The binder covers a surface of the actinomycete sporulation protein SsgA that combines a strand with accessible backbone, several acidic side chains and a leucine-rich helix near the C-terminus.

Target sequence: MFNETRIGTATVVEFIRPDGTVEPMNVDLQYRSDDPHAVTMRFQTRDQESTWVCGRELLSDGLLSPAGIGDVRLRPDHGDVLVLELFTEDSHAVFHLSADELGRFLDSTYAVVPAGREALDFELLLKDLLA

Starting design, a helical minibinder of 94 residues: SLKEKKKILKVLEKLIEKIAKKGNKDMKKRLKEILDEEDEDFDEEEERIKRIIEELAIAESEDAKNDKELKQRIGIILYLLRKFLKKVIEEEEQ

Folding the sequences together gives this model.
Amino acid sequence: MFNETRIGTATVVEFIRPDGTVEPMNVDLQYRSDDPHAVTMRFQTRDQESTWVCGRELLSDGLLSPAGIGDVRLRPDHGDVLVLELFTEDSHAVFHLSADELGRFLDSTYAVVPAGREALDFELLLKDLLA
Amino acid sequence: SLKEKKKILKVLEKLIEKIAKKGNKDMKKRLKEILDEEDEDFDEEEERIKRIIEELAIAESEDAKNDKELKQRIGIILYLLRKFLKKVIEEEEQ
């Protein structure tokens, strides 16, 4: 059976530079039903594309309260604003996202693969890593 | 239950061994020391798991290009494991 559902949307987020200036940036959000725990964020710069694989559950939790302690951290701010922080060995990037836009995207992913099935997938995730 | 926590710890041990094949020997030593700590009570198993998750989440890599997506996917797994452990602990405290 070849059932796979792909969900994608293009959005604009605000990149917050260290000096406080704001730059709009195009981001593609992508989800695949055969990779149910992951949301791919593709940040479009003028020179290159930066791809981040983020946890769907972390993003959902981050709509309501600070989520994540590692390289991806998401928390709500005032109004409709979410603060996304991405860490590498060399840098720390801060973005402002719309909670309504991310929330709608995540809702569409949960319509395809409901919450709770992620807990049953632990053994599958570990088998892939251990292969 | 305690059996579920021990299953999680075994999974974490396997994850550490896979990372240590590519990674820093000092990190492997620290993580194994945390795993080998004697259990004393309910909160100490949770603290061991939290420390392991923290160390893996900030793990160093000499070849970040080859490890970038792997690190991101390990982060997803660790986040899910932490939430699962928290749920198991809360159910035991009813």
């Amino acid at each position: 059976m070849f059932n796979e559902t792909r969900i994608g949307t293009a959005t604009v987020v605000e990149f917050i530079r260290p000096d406080g200036t704001v730059e709009p940036m195009n981001v593609d959000l992508q989800y695949r039903s055969d990779d149910p725990h992951a949301v791919t964020m593709r940040f479009q710069t003028r020179d290159q594309e930066s791809t981040w694989v983020c946890g769907r559950e972390l993003l959902s939790d981050g709509l309501l309260s600070p989520a994540g302690i590692g390289d991806v951290r998401l928390r709500p701010d005032h109004g409709d604003v979410l603060v996304l922080e991405l860490f590498t060995e060399d840098s720390h990037a801060v973005f402002h996202l719309s909670a309504d836009e991310l929330g709608r995207f995540l809702d569409s992913t949960y319509a395809v693969v409901p919450a709770g099935r992620e807990a049953l997938d632990f053994e599958l995730l570990l088998k892939d890593l251990l292969a | 239950s305690l059996k579920e926590k021990k299953k999680i710890l075994k999974v974490l041990e396997k994850l550490i061994e896979k990372i240590a094949k590519k990674g820093n020997k000092d990190m492997k030593k620290r993580l194994k020391e945390i795993l080998d700590e004697e259990d004393e009570d309910f909160d100490e198993e949770e603290e061991r798991i939290k420390r392991i998750i923290e160390e893996l989440a900030i793990a160093e890599s000499e070849d970040a290009k080859n490890d970038k997506e792997l690190k991101q996917r390990i982060g997803i797994i660790l986040y899910l494991l932490r939430k699962f452990l928290k749920k198991v602990i809360e159910e035991e405290e009813q």

All structures and binding effects described here are computed, not measured.

The binder's fourth helix makes most of the starting contacts, lying across the target strand from Trp52 to Gly55 and reaching target Asp35, Glu57, Asp61 and Phe122. Its first helix meets target Leu126, Leu129 and Leu130. Each trial modifies the running best, initially the starting design, and is compared with it.

## Trial 1

Q: What does I76N, in the binder's fourth helix, do?

A: It is predicted to be harmless, and the running best stays. Binder Ile76 rests against target Ala38, Val53, Cys54 and Gly55. Asparagine gives up Ala38 but stays against Cys54 and Gly55 and hydrogen-bonds to the backbone of Val53 and Gly55. These bonds plausibly offset the lost nonpolar contact.

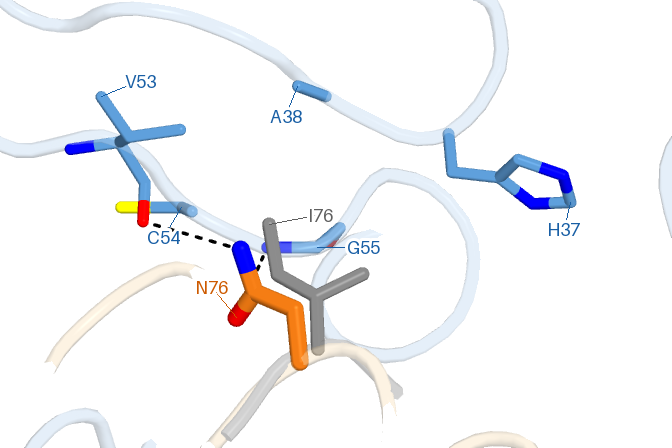
I76N, with the old side chain gray, the new one orange and target residues, including Ala38, Val53 and Gly55, blue. Here and below, any dashes link polar atoms that lie close in one sampled model; the text follows the consensus of the predictions, so the two can differ.

## Trial 2

Q: How does Q72M, a turn earlier in that helix, fare?

A: Predicted binding is about the same, so it is not kept. Binder Gln72 lies against target Trp52 and hydrogen-bonds to the Val53 backbone. Methionine loses that bond but touches both residues, while binder Glu69 and Arg73 lose contact with Val53. The exchange appears roughly even.

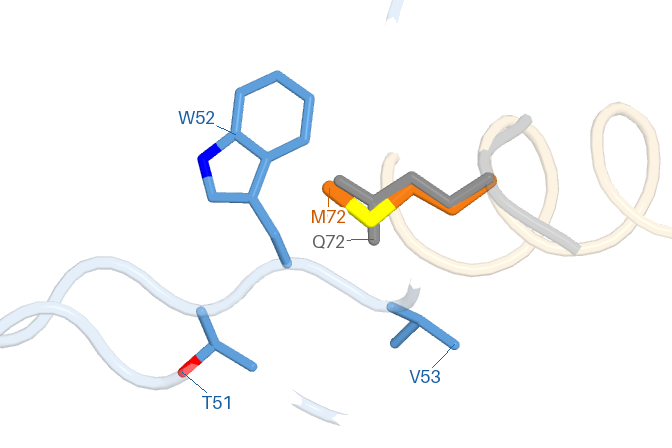
Q72M beside target Thr51, Trp52 and Val53.

## Trial 3

Q: What follows from I76S?

A: The variant is a far poorer predicted binder and is dropped. It cannot be placed reliably on the target, so its contacts are unknown. Since asparagine is tolerated, polarity alone is an unlikely cause. Serine may be too short either to fill isoleucine's space or to make asparagine's hydrogen bonds.

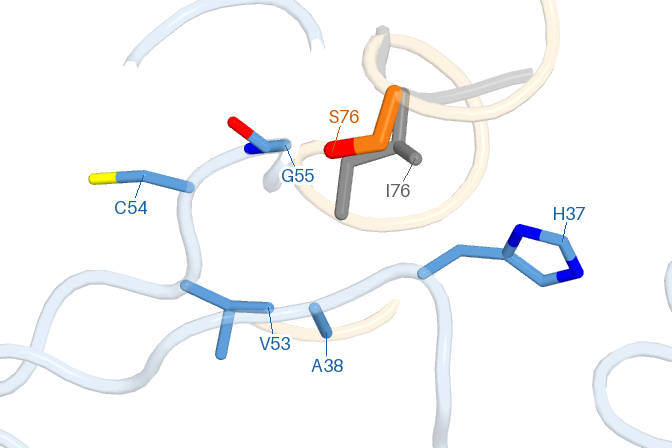
I76S with target Ala38, Val53, Cys54 and Gly55.

## Trial 4

Q: What is the effect of I53V/K71R, in the binder's third and fourth helices?

A: The pair is computed to be neutral and is not carried forward. Binder position 53 makes no persistent target contact with either side chain. Arg71 forms a salt bridge to target Asp71 that Lys71 lacks, and the binder shifts. The new bridge brings no evident net gain, perhaps because pairing charges costs them some hydration.

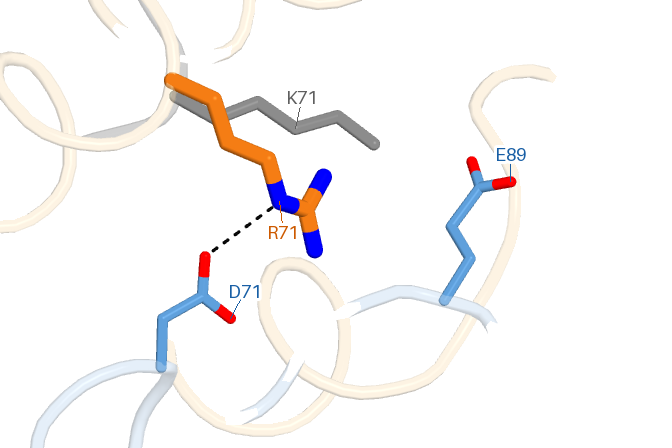
K71R near target Asp71 and Glu89.

## Trial 5

Q: How does the interface respond to L81S, in the fourth helix?

A: The modelled interaction holds about level, leaving the running best unchanged. Binder Leu81 touches target Phe122, whereas the small, polar serine has no lasting partner. Binder Phe84 picks up target Ala119, which may compensate, or the leucine contact may simply matter little.

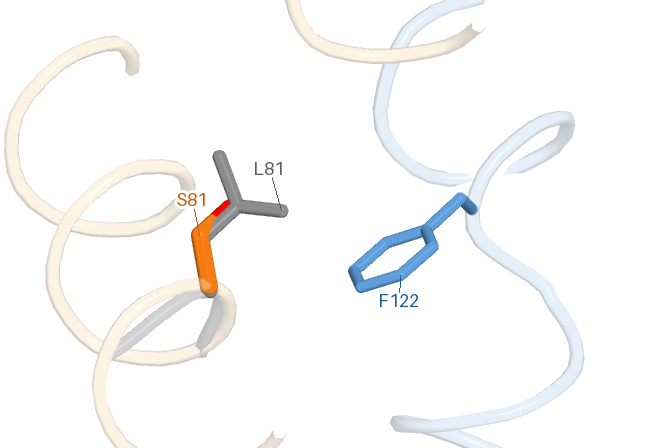
L81S next to target Phe122.

## Trial 6

Q: What happens when R73D reverses a charge in the fourth helix?

A: It is predicted to impair binding severely and is rejected. Binder Arg73 forms a salt bridge with target Asp35 and leans on target Val53. With aspartate, no dependable bound arrangement emerges. A short, negative side chain would probably lose both contacts and repel Asp35.

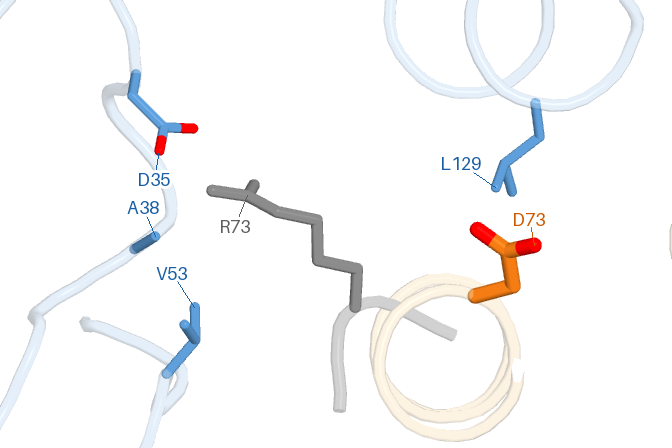
R73D, overlaid on the earlier design's pose, with target Asp35, Ala38, Val53 and Leu129.

## Trial 7

Q: How does Q72I compare with the running best?

A: It is a poorer predicted binder and is set aside. Isoleucine touches target Val53 but loses glutamine's backbone hydrogen bond and its contact with target Trp52. The binder moves, its Glu69 and Arg73 leaving Val53 and its Ile76 leaving target Ala38. Methionine also lacks the hydrogen bond, so isoleucine's shorter, branched shape is the likelier problem.

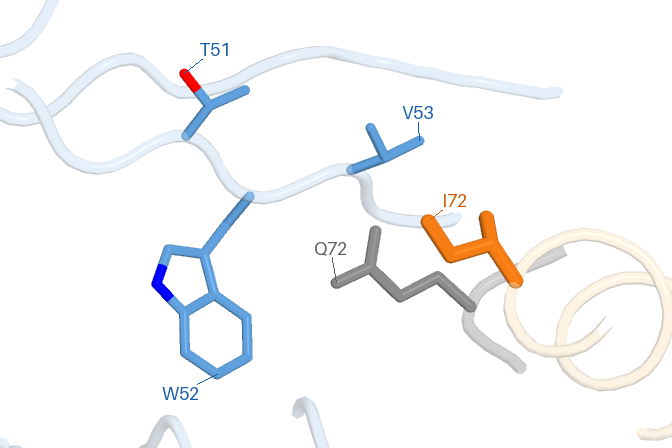
Q72I beside target Thr51, Trp52 and Val53.

## Trial 8

Q: What comes of E69M/Y79N, both in the fourth helix?

A: The pair is computed to be highly unfavorable and is discarded. Beforehand, binder Glu69 touches target Val53, while binder Tyr79 lies against target Glu57 and Leu58 and hydrogen-bonds to Asp61. The variant has no trustworthy placement. Losing tyrosine's ring and reach is a plausible cause, but neither substitution is tested alone.

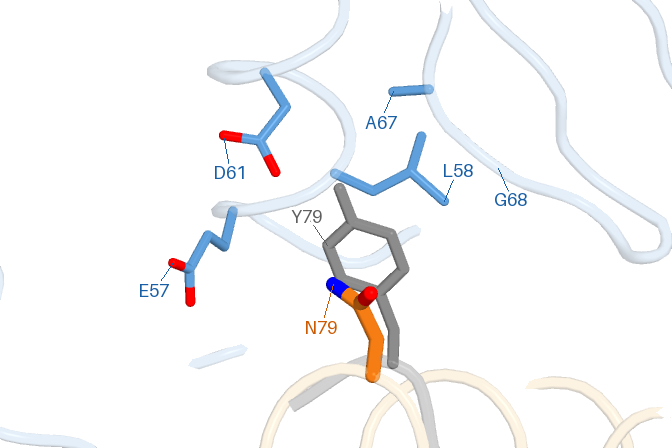
Y79N with target Glu57, Leu58 and Asp61.

## Trial 9

Q: What does a ring at binder position 76, through I76H, do?

A: The modelled interaction gets weaker, so isoleucine stays. The variant's position on the target is uncertain. Histidine may be too bulky for the space over target Ala38 and Val53 to Gly55, which accommodates both isoleucine and asparagine.

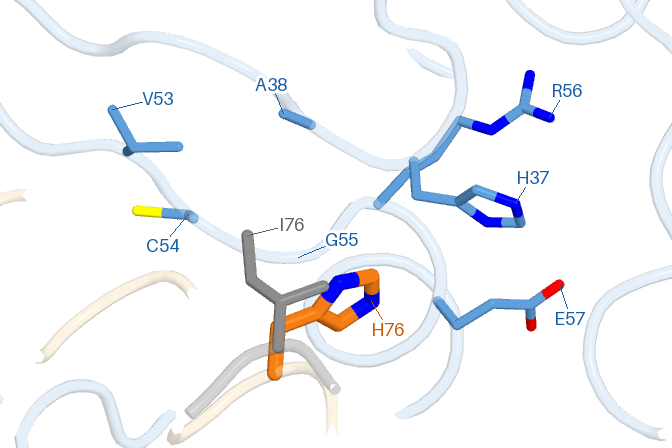
I76H with target His37, Ala38 and Val53 through Glu57.

## Trial 10

Q: How does K18I, in the binder's first helix, turn out?

A: Predicted binding hardly changes, and lysine is retained. Binder Lys18 touches target Leu129 and hydrogen-bonds to its backbone. Isoleucine trades the bond for added contact with target Leu130, while binder Lys14 gains target Leu126 and binder Arg73 gains Leu129. Nonpolar contact seems to replace the bond without surpassing it.

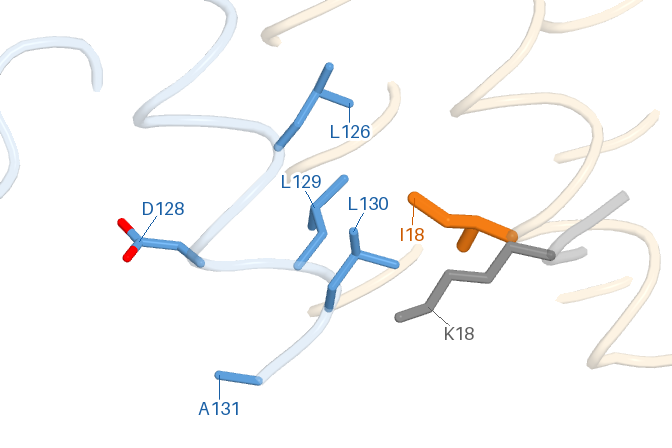
K18I near target Leu126, Leu129 and Leu130.

## Trial 11

Q: And K18R/A57G, in the first and third helices?

A: Together they are predicted to be harmless, but are not adopted. Arginine preserves lysine's interactions with target Leu129 and adds Leu130. Binder position 57 has no stable target contact before or after, and binder Phe84 loses target Phe122. Small gains and losses may cancel.

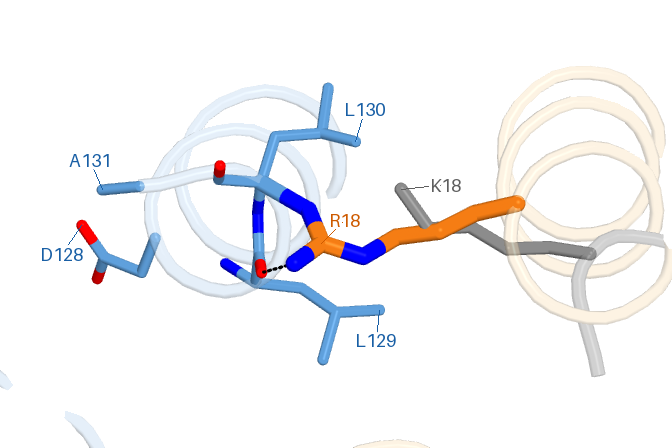
K18R alongside target Asp128 through Ala131.

## Trial 12

Q: What results from R73A/L81H, in the fourth helix?

A: The modelled interaction gets much weaker, and the pair is dropped. No reliable complex emerges to compare with the old contacts, binder Arg73 with target Asp35 and Val53 and binder Leu81 with target Phe122. Alanine cannot form a salt bridge, and the results for R73D and L81S point toward position 73, although histidine may contribute.

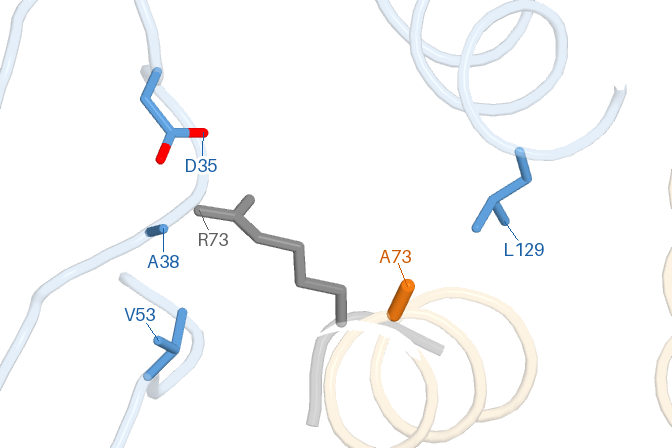
R73A, superimposed on the earlier design's pose, with target Asp35, Ala38, Val53 and Leu129.

## Trial 13

Q: What does G23P/G75F, replacing glycines in a binder loop and the fourth helix, do?

A: The variant is a far better predicted binder and becomes the running best. Neither glycine has a regular target partner. Now binder Pro23 touches target Glu89, and binder Phe75 lies on the target loop at Ile69 and Gly70. The binder repositions, and its Ile16 also reaches Ile69.

The aromatic ring probably buries additional nonpolar surface, and replacing flexible glycines may steady the binder. Because the substitutions arrive together, the credit cannot be divided.

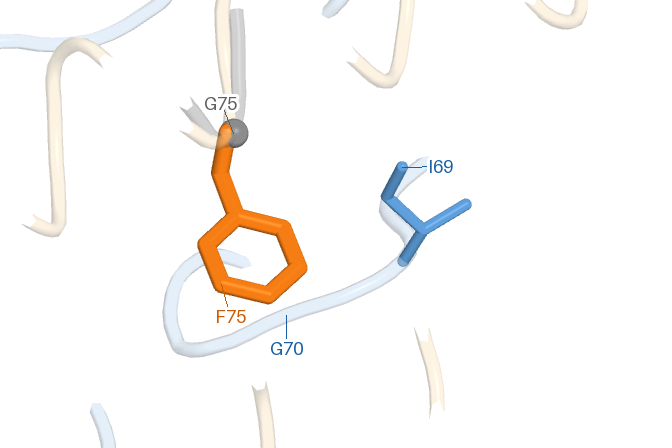
G75F with target Ile69 and Gly70.

## Trial 14

Q: With G23P/G75F in place, how does K83R in the fourth helix fare?

A: It is computed to be neutral and is not kept. Binder Lys83 forms salt bridges with target Glu57 and Asp61. Arginine still rests against Glu57 but bridges only to Asp61. Either positive side chain seems to suit this acidic patch.

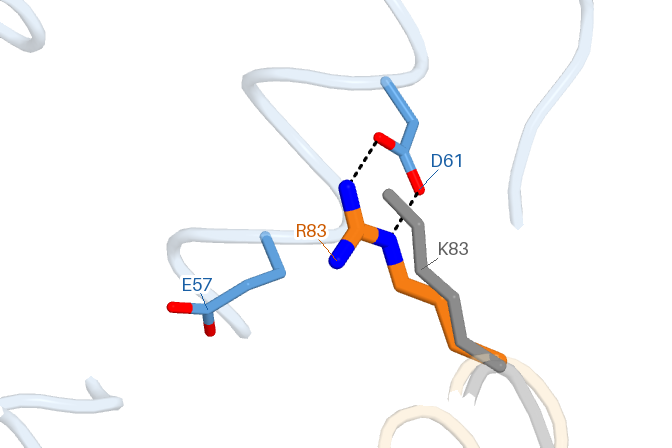
K83R beside target Glu57 and Asp61.

## Trial 15

Q: What is the outcome of K5V/R73T, in the first and fourth helices?

A: The pair is predicted to be very harmful and is rejected. In the running best, binder Lys5 touches target Leu130 and hydrogen-bonds to its backbone, while binder Arg73 engages target Asp35 and Val53. Neither replacement maintains a target contact. The binder shifts, and its Tyr79 loses target Gly68. This fits the other Arg73 replacements, though losing Lys5 may add to the cost.

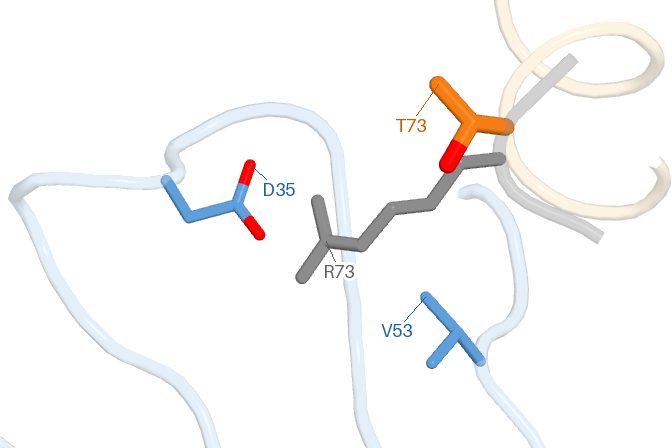
R73T with target Asp35 and Val53.

## Trial 16

Q: What does L56Y, in the binder's third helix, do?

A: It is predicted to improve binding and is carried forward. Binder Leu56 touches target Leu120, whereas tyrosine reaches target Phe122 and Leu125. Binder Ile8, Ile53 and Leu81 also gain contacts with target Leu130, Leu129 and Leu125, respectively. The larger aromatic side chain probably helps the binder fit along this hydrophobic helix.

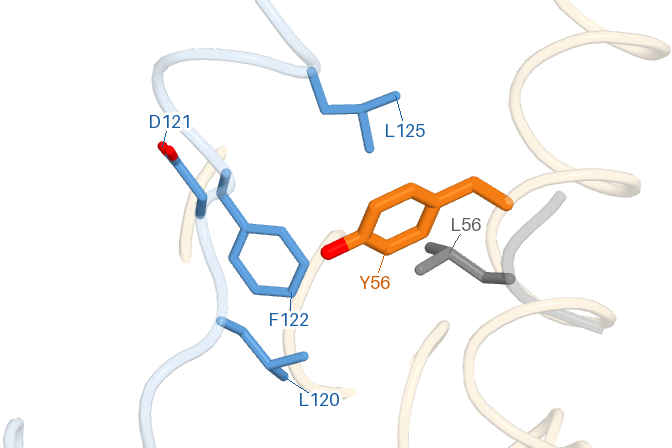
L56Y near target Leu120, Phe122 and Leu125.

## The overall best

The best design carries G23P/L56Y/G75F and is a far better predicted binder than the start, with a confidently modelled interface.

Final sequence: SLKEKKKILKVLEKLIEKIAKKPNKDMKKRLKEILDEEDEDFDEEEERIKRIIEEYAIAESEDAKNDKELKQRIFIILYLLRKFLKKVIEEEEQ

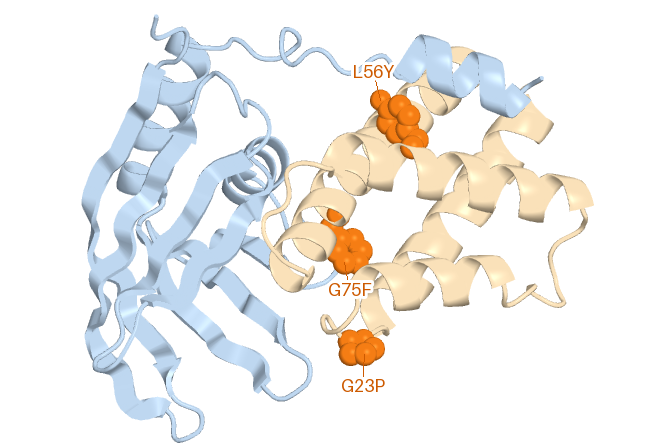
The final complex, with the target pale blue, the binder pale orange and the side chains of G23P/L56Y/G75F as orange spheres.

## What SsgA wants from a binder

The predictions favor an interface centered on the binder's fourth helix, with arginine at position 73 facing target Asp35. Binder position 76 suits a medium-sized side chain, either isoleucine covering the target strand or asparagine bonding to its backbone. Position 72 suits glutamine or methionine, both flexible and long enough to reach target Trp52. Facing target Glu57 and Asp61, binder position 83 accepts lysine or arginine, and binder Tyr79 looks worth keeping, although that evidence comes from a paired substitution.

They also favor aromatic residues against the target's nonpolar patches: binder Tyr56 at target Phe122 and Leu125, and binder Phe75, tested only together with Pro23, at target Ile69 and Gly70. Binder positions 18, 71 and 81 tolerate some change, at least in the starting design.

The predictions argue against a short or acidic residue at binder position 73, serine or histidine at 76, isoleucine at 72, and the E69M/Y79N pair.